The nanobody covered a patch near the C-terminal end of an alpha/beta fold hydrolase from Alphaproteobacteria. There, a short helix of alanines and leucines ran through a proline-containing loop into a strand bearing arginines, offering nonpolar surface, accessible backbone and positive charge side by side. The structures and binding effects described here, however plausible, were computed and not measured.

Target sequence: MCGVTAFPPILRRAFVDLTDGQVHVRRVAGSAGQVPLLCLHQSPASSLTYAEILPLFGRTAVAVDTPGFGESFRPAVRPDVPAYARWIGAVAAALGYPRIDVMGLFTGAAIASELAATRPDLVRRVVLAGPPLFDAAQRCGFVDNAWPVAPQPDGSHLQREWQRTMARPMPVPFARRCDAFNEYYRGGANAIWGELAVADYALADTLPRIAQPTLVLQPEGIHGDGAGALALLPNGRIRPIACLGYAMLQAVPDRVAAEVASFLDGDAA

Starting nanobody: QVQLVESGGGLVQAEGSLRLSCLVSGDTSSVIAIGWYRQAPGKQREFVARINEYGQIFYADSVRGRFTISKDNSKKTLYLQMGSLQPEDTAVYYCRLDTLSEYWGQGTQVTVSS

Numbering runs sequentially along each chain, without an antibody scheme. Every residue named with a number above 114 belongs to the target, and the rest to the binder. The starting nanobody served as the first working design.

The first mutant changed Arg50 to Phe in CDR2, and Asp98 to Val, Thr99 to Ile and Glu102 to Ala in CDR3. Arg50 had hydrogen-bonded to the target backbone at Leu230 and Leu233 and rested against Pro234. Asp98 had touched Leu230, Thr99 had grazed Leu230 and Ile238, and Glu102 had formed salt bridges with Arg237 and Arg239. When evaluated, the set badly hurt predicted binding. The nanobody could no longer be placed reliably, perhaps because nonpolar side chains could supply neither the hydrogen bonds nor the salt bridges.

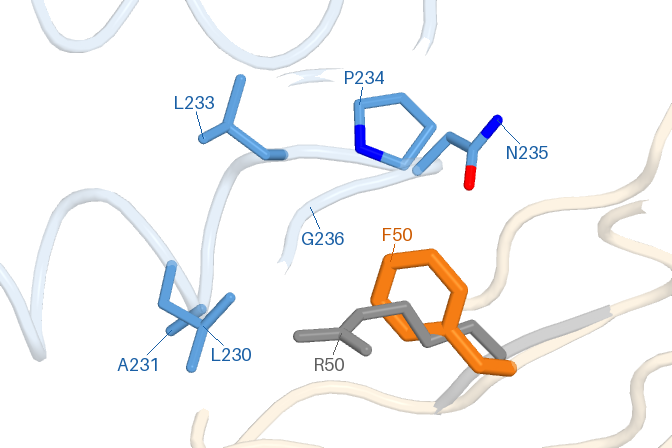
Arg50 to Phe, overlaid on the earlier pose near target Leu230, Leu233 and Pro234, with the old side chain gray, the new one orange and target residues blue. Here and below, any dashes link polar atoms that lie close in one sampled model; some don't hold up in repeat predictions, and the text doesn't count them.

Next came Ile32 to Trp, Phe58 to Met and Arg96 to Ser. Ile32, in CDR1, had sat against Ala227, Leu230 and Ala231 of the target helix. Phe58, in CDR2, had covered Pro208, Leu232 and Pro234, while Arg96, in CDR3, had hydrogen-bonded to the Gly236 backbone near the like-charged Arg237. This mutant was predicted to bind far more loosely. No dependable complex emerged. Tryptophan may have been too large against the helix, and serine too short to reach the strand.

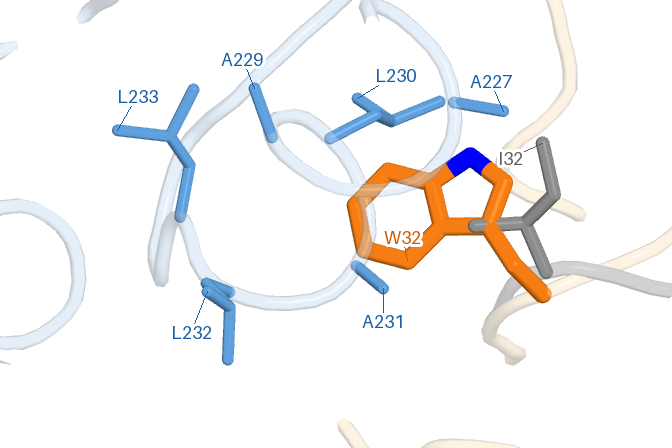
Ile32 to Trp, overlaid on the earlier pose beside target Ala227, Leu230 and Ala231.

Arg50 to Asn, Phe58 to Pro, Arg96 to His and Asp98 to Glu replaced the backbone-binding arginines along with the side chains lying against target Pro208 and Leu230. The computed comparison favored the working design by a wide margin. The mutant's placement was uncertain, plausibly because asparagine and histidine lacked arginine's reach, or because proline distorted the binder's strand.

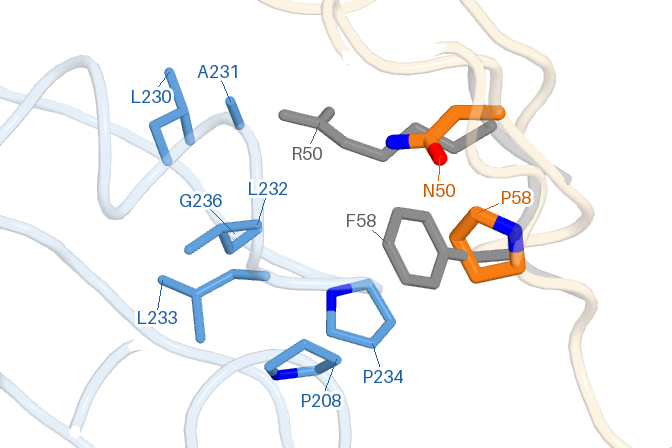
Arg50 to Asn and Phe58 to Pro, overlaid on the earlier pose near target Pro208, Leu230 and Pro234.

Another mutant combined Tyr54 to Phe, Phe58 to Met, Arg96 to Tyr and Leu100 to Asp. Beyond the Phe58 packing and the Arg96 backbone bond, this involved only glancing contacts: Tyr54 in CDR2 with target Ala231, and Leu100 in CDR3 with Ala227, Ile238 and Pro240. The changes sharply decreased predicted affinity. No trustworthy structure resulted, so loss of the bond to Gly236 was only one possible cause.

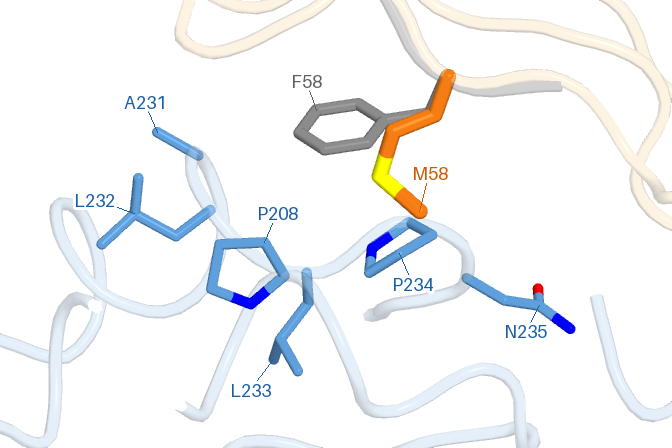
Phe58 to Met, overlaid on the earlier pose beside target Pro208, Leu232 and Pro234.

Phe58 to Met was then joined by Arg96 to Val, Asp98 to Asn and Leu100 to Met, at positions that had met target Pro234, Gly236, Leu230 and, faintly, Ile238. Modelled binding suffered greatly, and no clear binding geometry was found. Every mutant with Met58 had also lost Arg96, so the effects of those changes could not be separated.

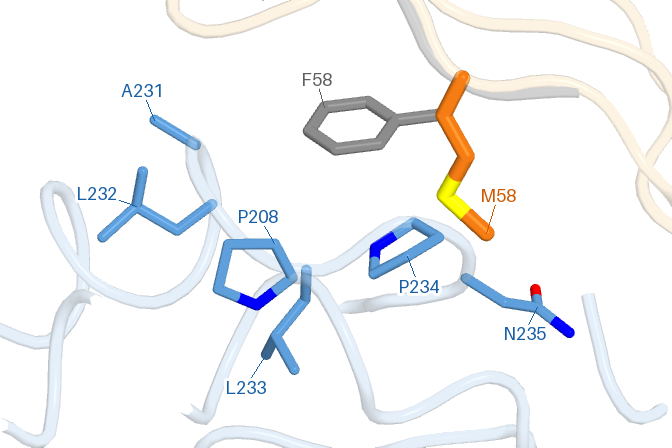
Phe58 to Met in this mutant, overlaid on the earlier pose near target Pro208, Leu232 and Pro234.

Ile32 to Leu and Phe58 to Tyr altered the side chains facing target Ala227, Leu230 and Ala231 and the neighboring Pro208, Leu232 and Pro234. The resulting nanobody was expected to bind much more weakly. It had no well-defined position on the target, suggesting that at least one site was sensitive even to a shifted branch or an added hydroxyl.

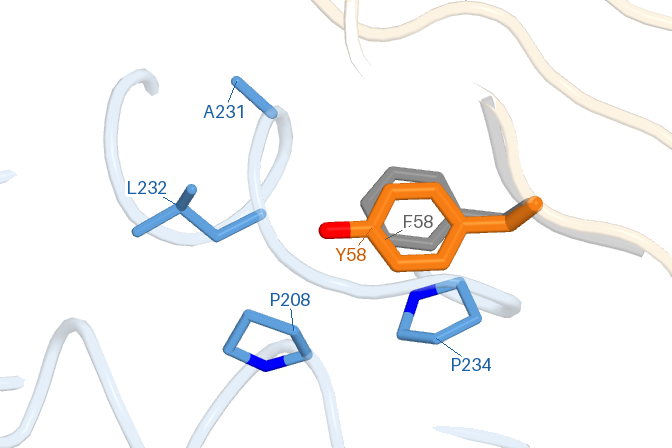
Phe58 to Tyr, overlaid on the earlier pose beside target Pro208, Leu232 and Pro234.

Asn52 to Trp was paired with Leu100 to Phe. Asn52, in CDR2, had touched target Ala231 and hydrogen-bonded to its backbone, whereas Leu100 had only skimmed the surface around Ile238. The predicted advantage lay heavily with the working design. The complex could not be modelled with confidence, and an indole may simply not have fitted so close to the helix.

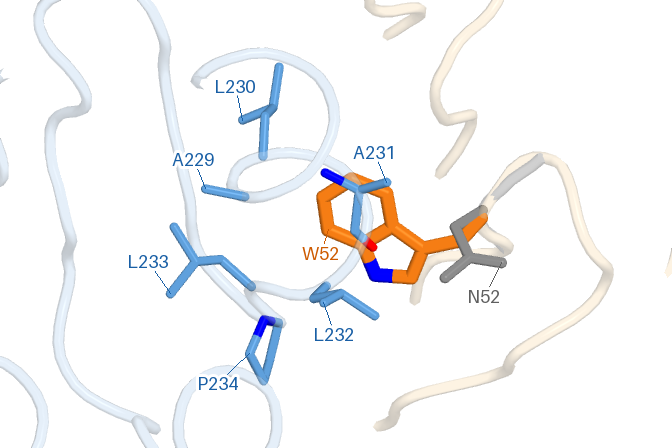
Asn52 to Trp, overlaid on the earlier pose near target Leu230, Ala231 and Leu232.

Thr28 to Ile and Val31 to Ile changed CDR1 residues that had made no consistent contact with the target. The pair increased predicted affinity, and both mutations entered the working design. Neither isoleucine made a lasting contact either, so the interface did not explain the gain. An effect on the loop presenting Ile32 was conceivable.

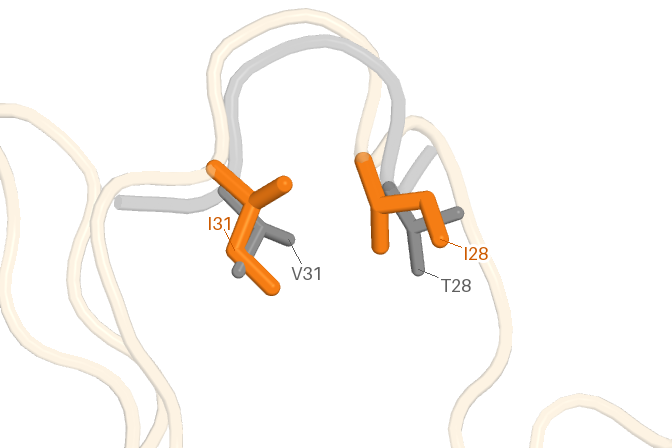
Thr28 to Ile and Val31 to Ile, with no target residue close enough to draw.

On that background came Ile34 to Met and Phe58 to Ile. Ile34, in CDR1, had stayed off the target, while Phe58 still covered Pro208, Leu232 and Pro234. Evaluation showed a large loss of predicted binding. No reliable arrangement was obtained, possibly because isoleucine covered less surface than the ring or methionine altered the nanobody's own packing.

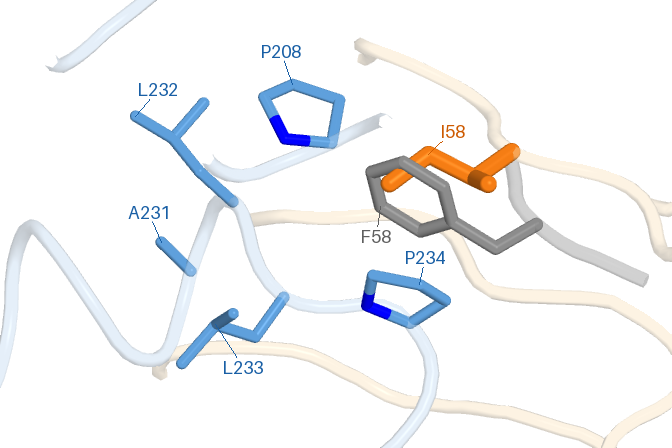
Phe58 to Ile beside target Pro208, Leu232 and Pro234.

The following mutant carried Arg50 to Ser, Tyr54 to Val, Phe58 to Trp and Asp98 to Asn. In the working design, Arg50 bonded to the target backbone at Leu230 and Leu233, Tyr54 now leaned on Ala231, Phe58 covered its usual patch, and Asp98 met Leu230. The mutant was computed to bind far less tightly. Its placement was unresolved, with serine's inability to reach the target backbone a likely contributor.

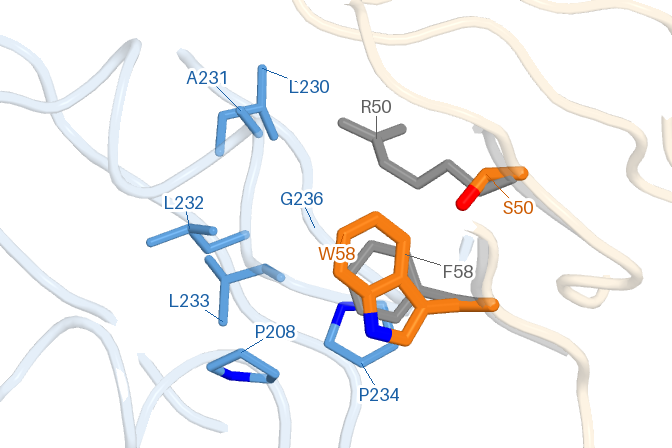
Phe58 to Trp and Arg50 to Ser, overlaid on the earlier pose near target Pro208, Leu230 and Leu233.

Arg50 to Val, Tyr54 to Leu and Leu100 to Trp involved the same backbone bonds, the contact with target Ala231 and the light touch around Ala227 and Ile238. In the prediction, the working design came out far ahead. The mutant yielded no convincing complex, suggesting that added hydrophobic bulk was no substitute for the arginine's hydrogen bonds.

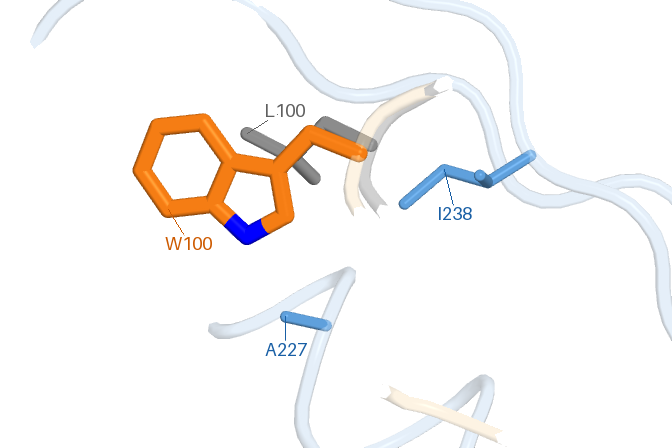
Leu100 to Trp, overlaid on the earlier pose beside target Ala227 and Ile238.

Ser30 to Lys, Ile34 to Met, Asn52 to Thr and Phe58 to Ile were tried together. The CDR1 residues Ser30 and Ile34 had lacked stable target contacts, Asn52 had bonded to the Ala231 backbone, and Phe58 had spanned Pro208, Leu232 and Pro234. These changes raised predicted affinity, and all four were carried forward.

Thr52 still touched target Ala231 but without the hydrogen bond, and Ile58 kept Pro208 and Leu232 while releasing Pro234. Around them, Arg50 gained a bond to the Ala231 backbone, Ala33 settled against Ala231, and framework Tyr37 left Ala269 to bond with the Pro234 backbone. Phe47 lost contact with Asn235, and Arg96 no longer sat close to Arg237. The more compact CDR2 surface may have let the nanobody seat more snugly. Because Met34 and Ile58 had fared badly on their own, the difference lay with Lys30, Thr52 or both, and Thr52 seemed likelier given its place at the interface.

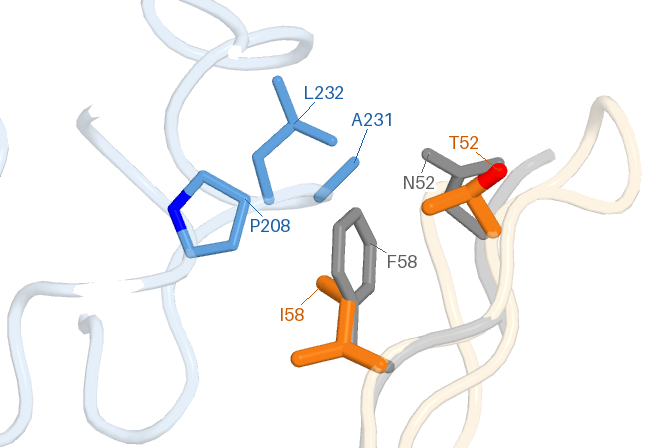
Phe58 to Ile and Asn52 to Thr beside target Pro208, Ala231 and Leu232, with the old binder overlaid on the new pose.

The next mutant took Gln56 to Leu, Ile58 to Phe, Thr99 to Ser and Leu100 to Tyr. Gln56, in CDR2, had brushed target Leu232, and Thr99 had brushed Leu230. Ile58 had rested on Pro208 and Leu232, and Leu100 on Ile238. The combination severely hurt computed binding.

The nanobody shifted: Leu56 met Leu232, Phe58 lay on Pro208, Leu233 and Pro234, Ser99 grazed Leu230 and Ile238, and Tyr100 reached Ala227. Thr52 gained a backbone bond to Ala231, but Ala33 left that residue, and both Tyr37 and Phe47 lost their hold on Pro234. The new packing apparently came at the cost of the earlier seating.

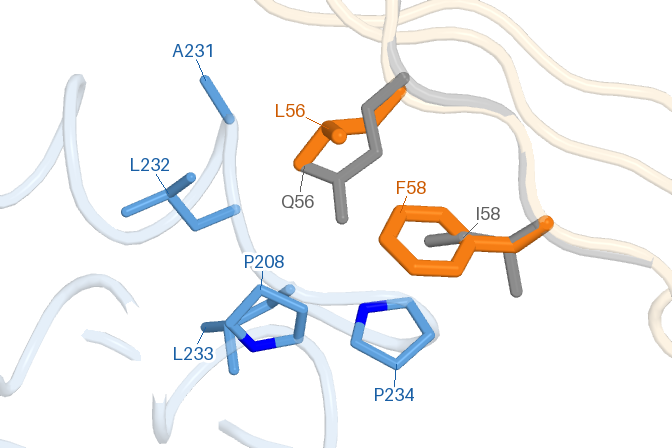
Ile58 to Phe and Gln56 to Leu near target Pro208, Leu232 and Pro234, with the old binder overlaid on the new pose.

Gln56 to Trp and Glu102 to Ser replaced a residue at the edge of target Leu232 and the salt-bridge partner of Arg237. This nanobody was predicted to hold the target much more loosely. It could not be positioned with any certainty, which might have reflected the lost charge pair, crowding by tryptophan, or both.

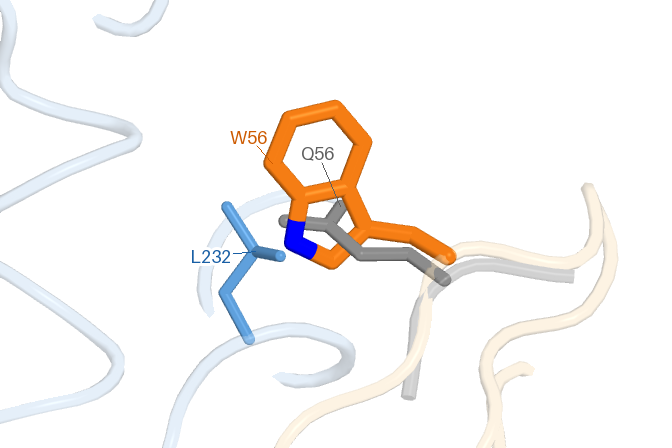
Gln56 to Trp beside target Leu232.

Tyr54 to Ala and Ile57 to Thr in CDR2 came with Ser101 to Glu in CDR3. None of the old residues had a persistent target contact in the working design. The predicted advantage went to the mutant, and all three mutations were kept. The new residues also stayed clear of the target, leaving the gain unexplained by contacts, although Glu101 might have offered long-range attraction to the target's arginines.

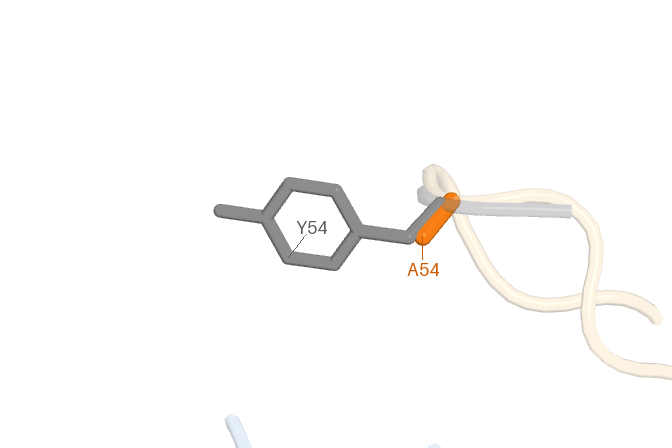
Tyr54 to Ala, with no target residue near enough to draw.

Arg50 to Ile, Arg96 to Phe, Leu100 to Gln and Glu102 to Leu followed. Arg50 had bonded to the target backbone at Leu230, Ala231 and Leu233, and Arg96 at Gly236. Leu100 had lightly touched Gln218 and Ile238, and Glu102 had paired with Arg237. The changes greatly lowered expected affinity. No credible complex remained, probably because the main polar anchors had been removed together.

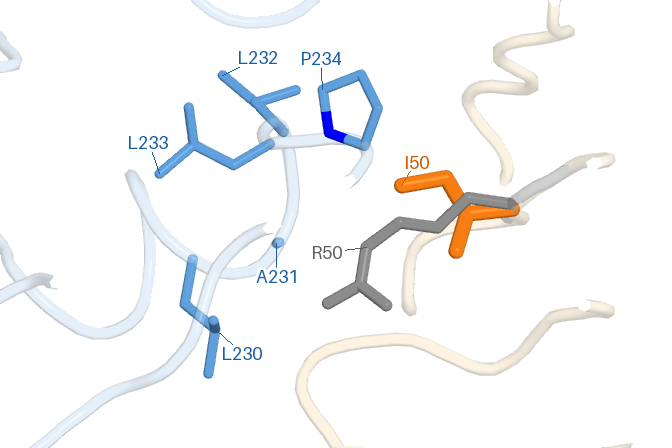
Arg50 to Ile, overlaid on the earlier pose near target Leu230, Ala231 and Leu233.

Thr52 to Asn and Ile58 to Phe were combined with Ala54 to Leu and Glu101 to Arg. Thr52 had touched target Ala231, and Ile58 had touched Pro208 and Leu232, while the other two had no regular partners. Predicted binding proved far worse.

Asn52 recovered its backbone bond to Ala231 and Phe58 its contact with Pro234, while Leu54 and Arg101 remained off the target. Arg50 lost its bond to Ala231, Ala33 lost its packing, and Tyr37 returned from Pro234 to Ala269. This reversal supported the idea that positions 52 and 58 jointly set the seating, though the charge reversal at 101 could also have contributed to the loss.

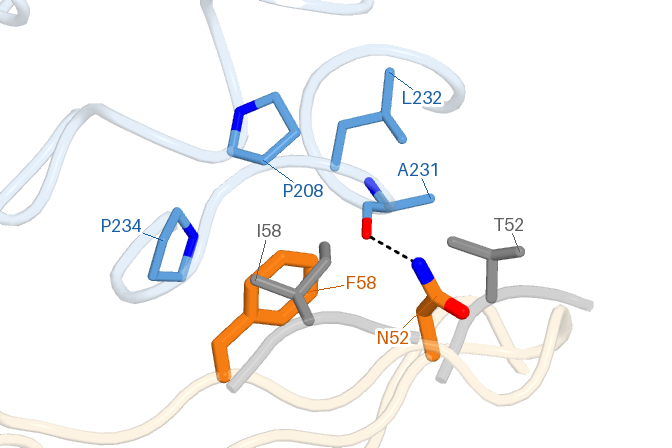
Ile58 to Phe and Thr52 to Asn beside target Pro208, Ala231, Leu232 and Pro234.

The best design overall carried Ile28, Lys30, Ile31, Met34, Thr52, Ala54, Thr57, Ile58 and Glu101. It was predicted to bind far better than the starting nanobody, and its interface was modelled with confidence.

Final nanobody: QVQLVESGGGLVQAEGSLRLSCLVSGDISKIIAMGWYRQAPGKQREFVARITEAGQTIYADSVRGRFTISKDNSKKTLYLQMGSLQPEDTAVYYCRLDTLEEYWGQGTQVTVSS

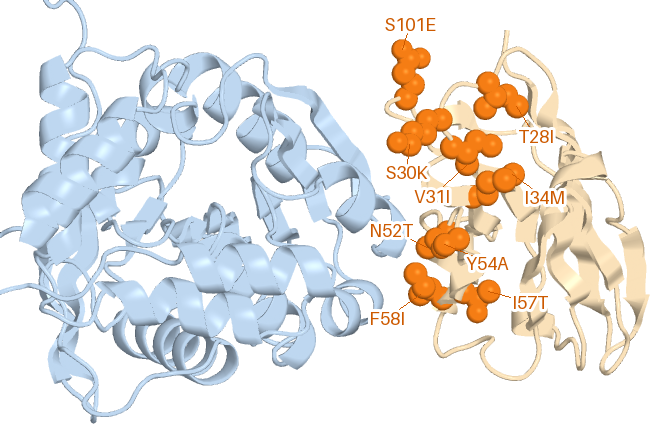
The whole final complex, with the target pale blue, the binder pale orange and side chains that differ from the start as orange spheres.

Since every mutant carried several mutations, preferences at single positions were inferences. The predictions favored long hydrogen-bond donors for the target's accessible backbone: Arg50 for Leu230, Ala231 and Leu233, Arg96 for Gly236, and Tyr37 for Pro234. They also favored an acidic Glu102 opposite Arg237. Packing came mostly from modest side chains, with Ile32, Ala33, Thr52 and Asp98 along the helix and Ile58 on Pro208 and Leu232, plus framework Phe47 on Pro234. Ile58 was favored only in the company of Thr52 and Lys30. Further gains came from loop positions outside direct contact. The predictions argued against replacing Arg50, Arg96 or Glu102, and against introducing large aromatic side chains at positions 32, 52, 56, 58 or 100.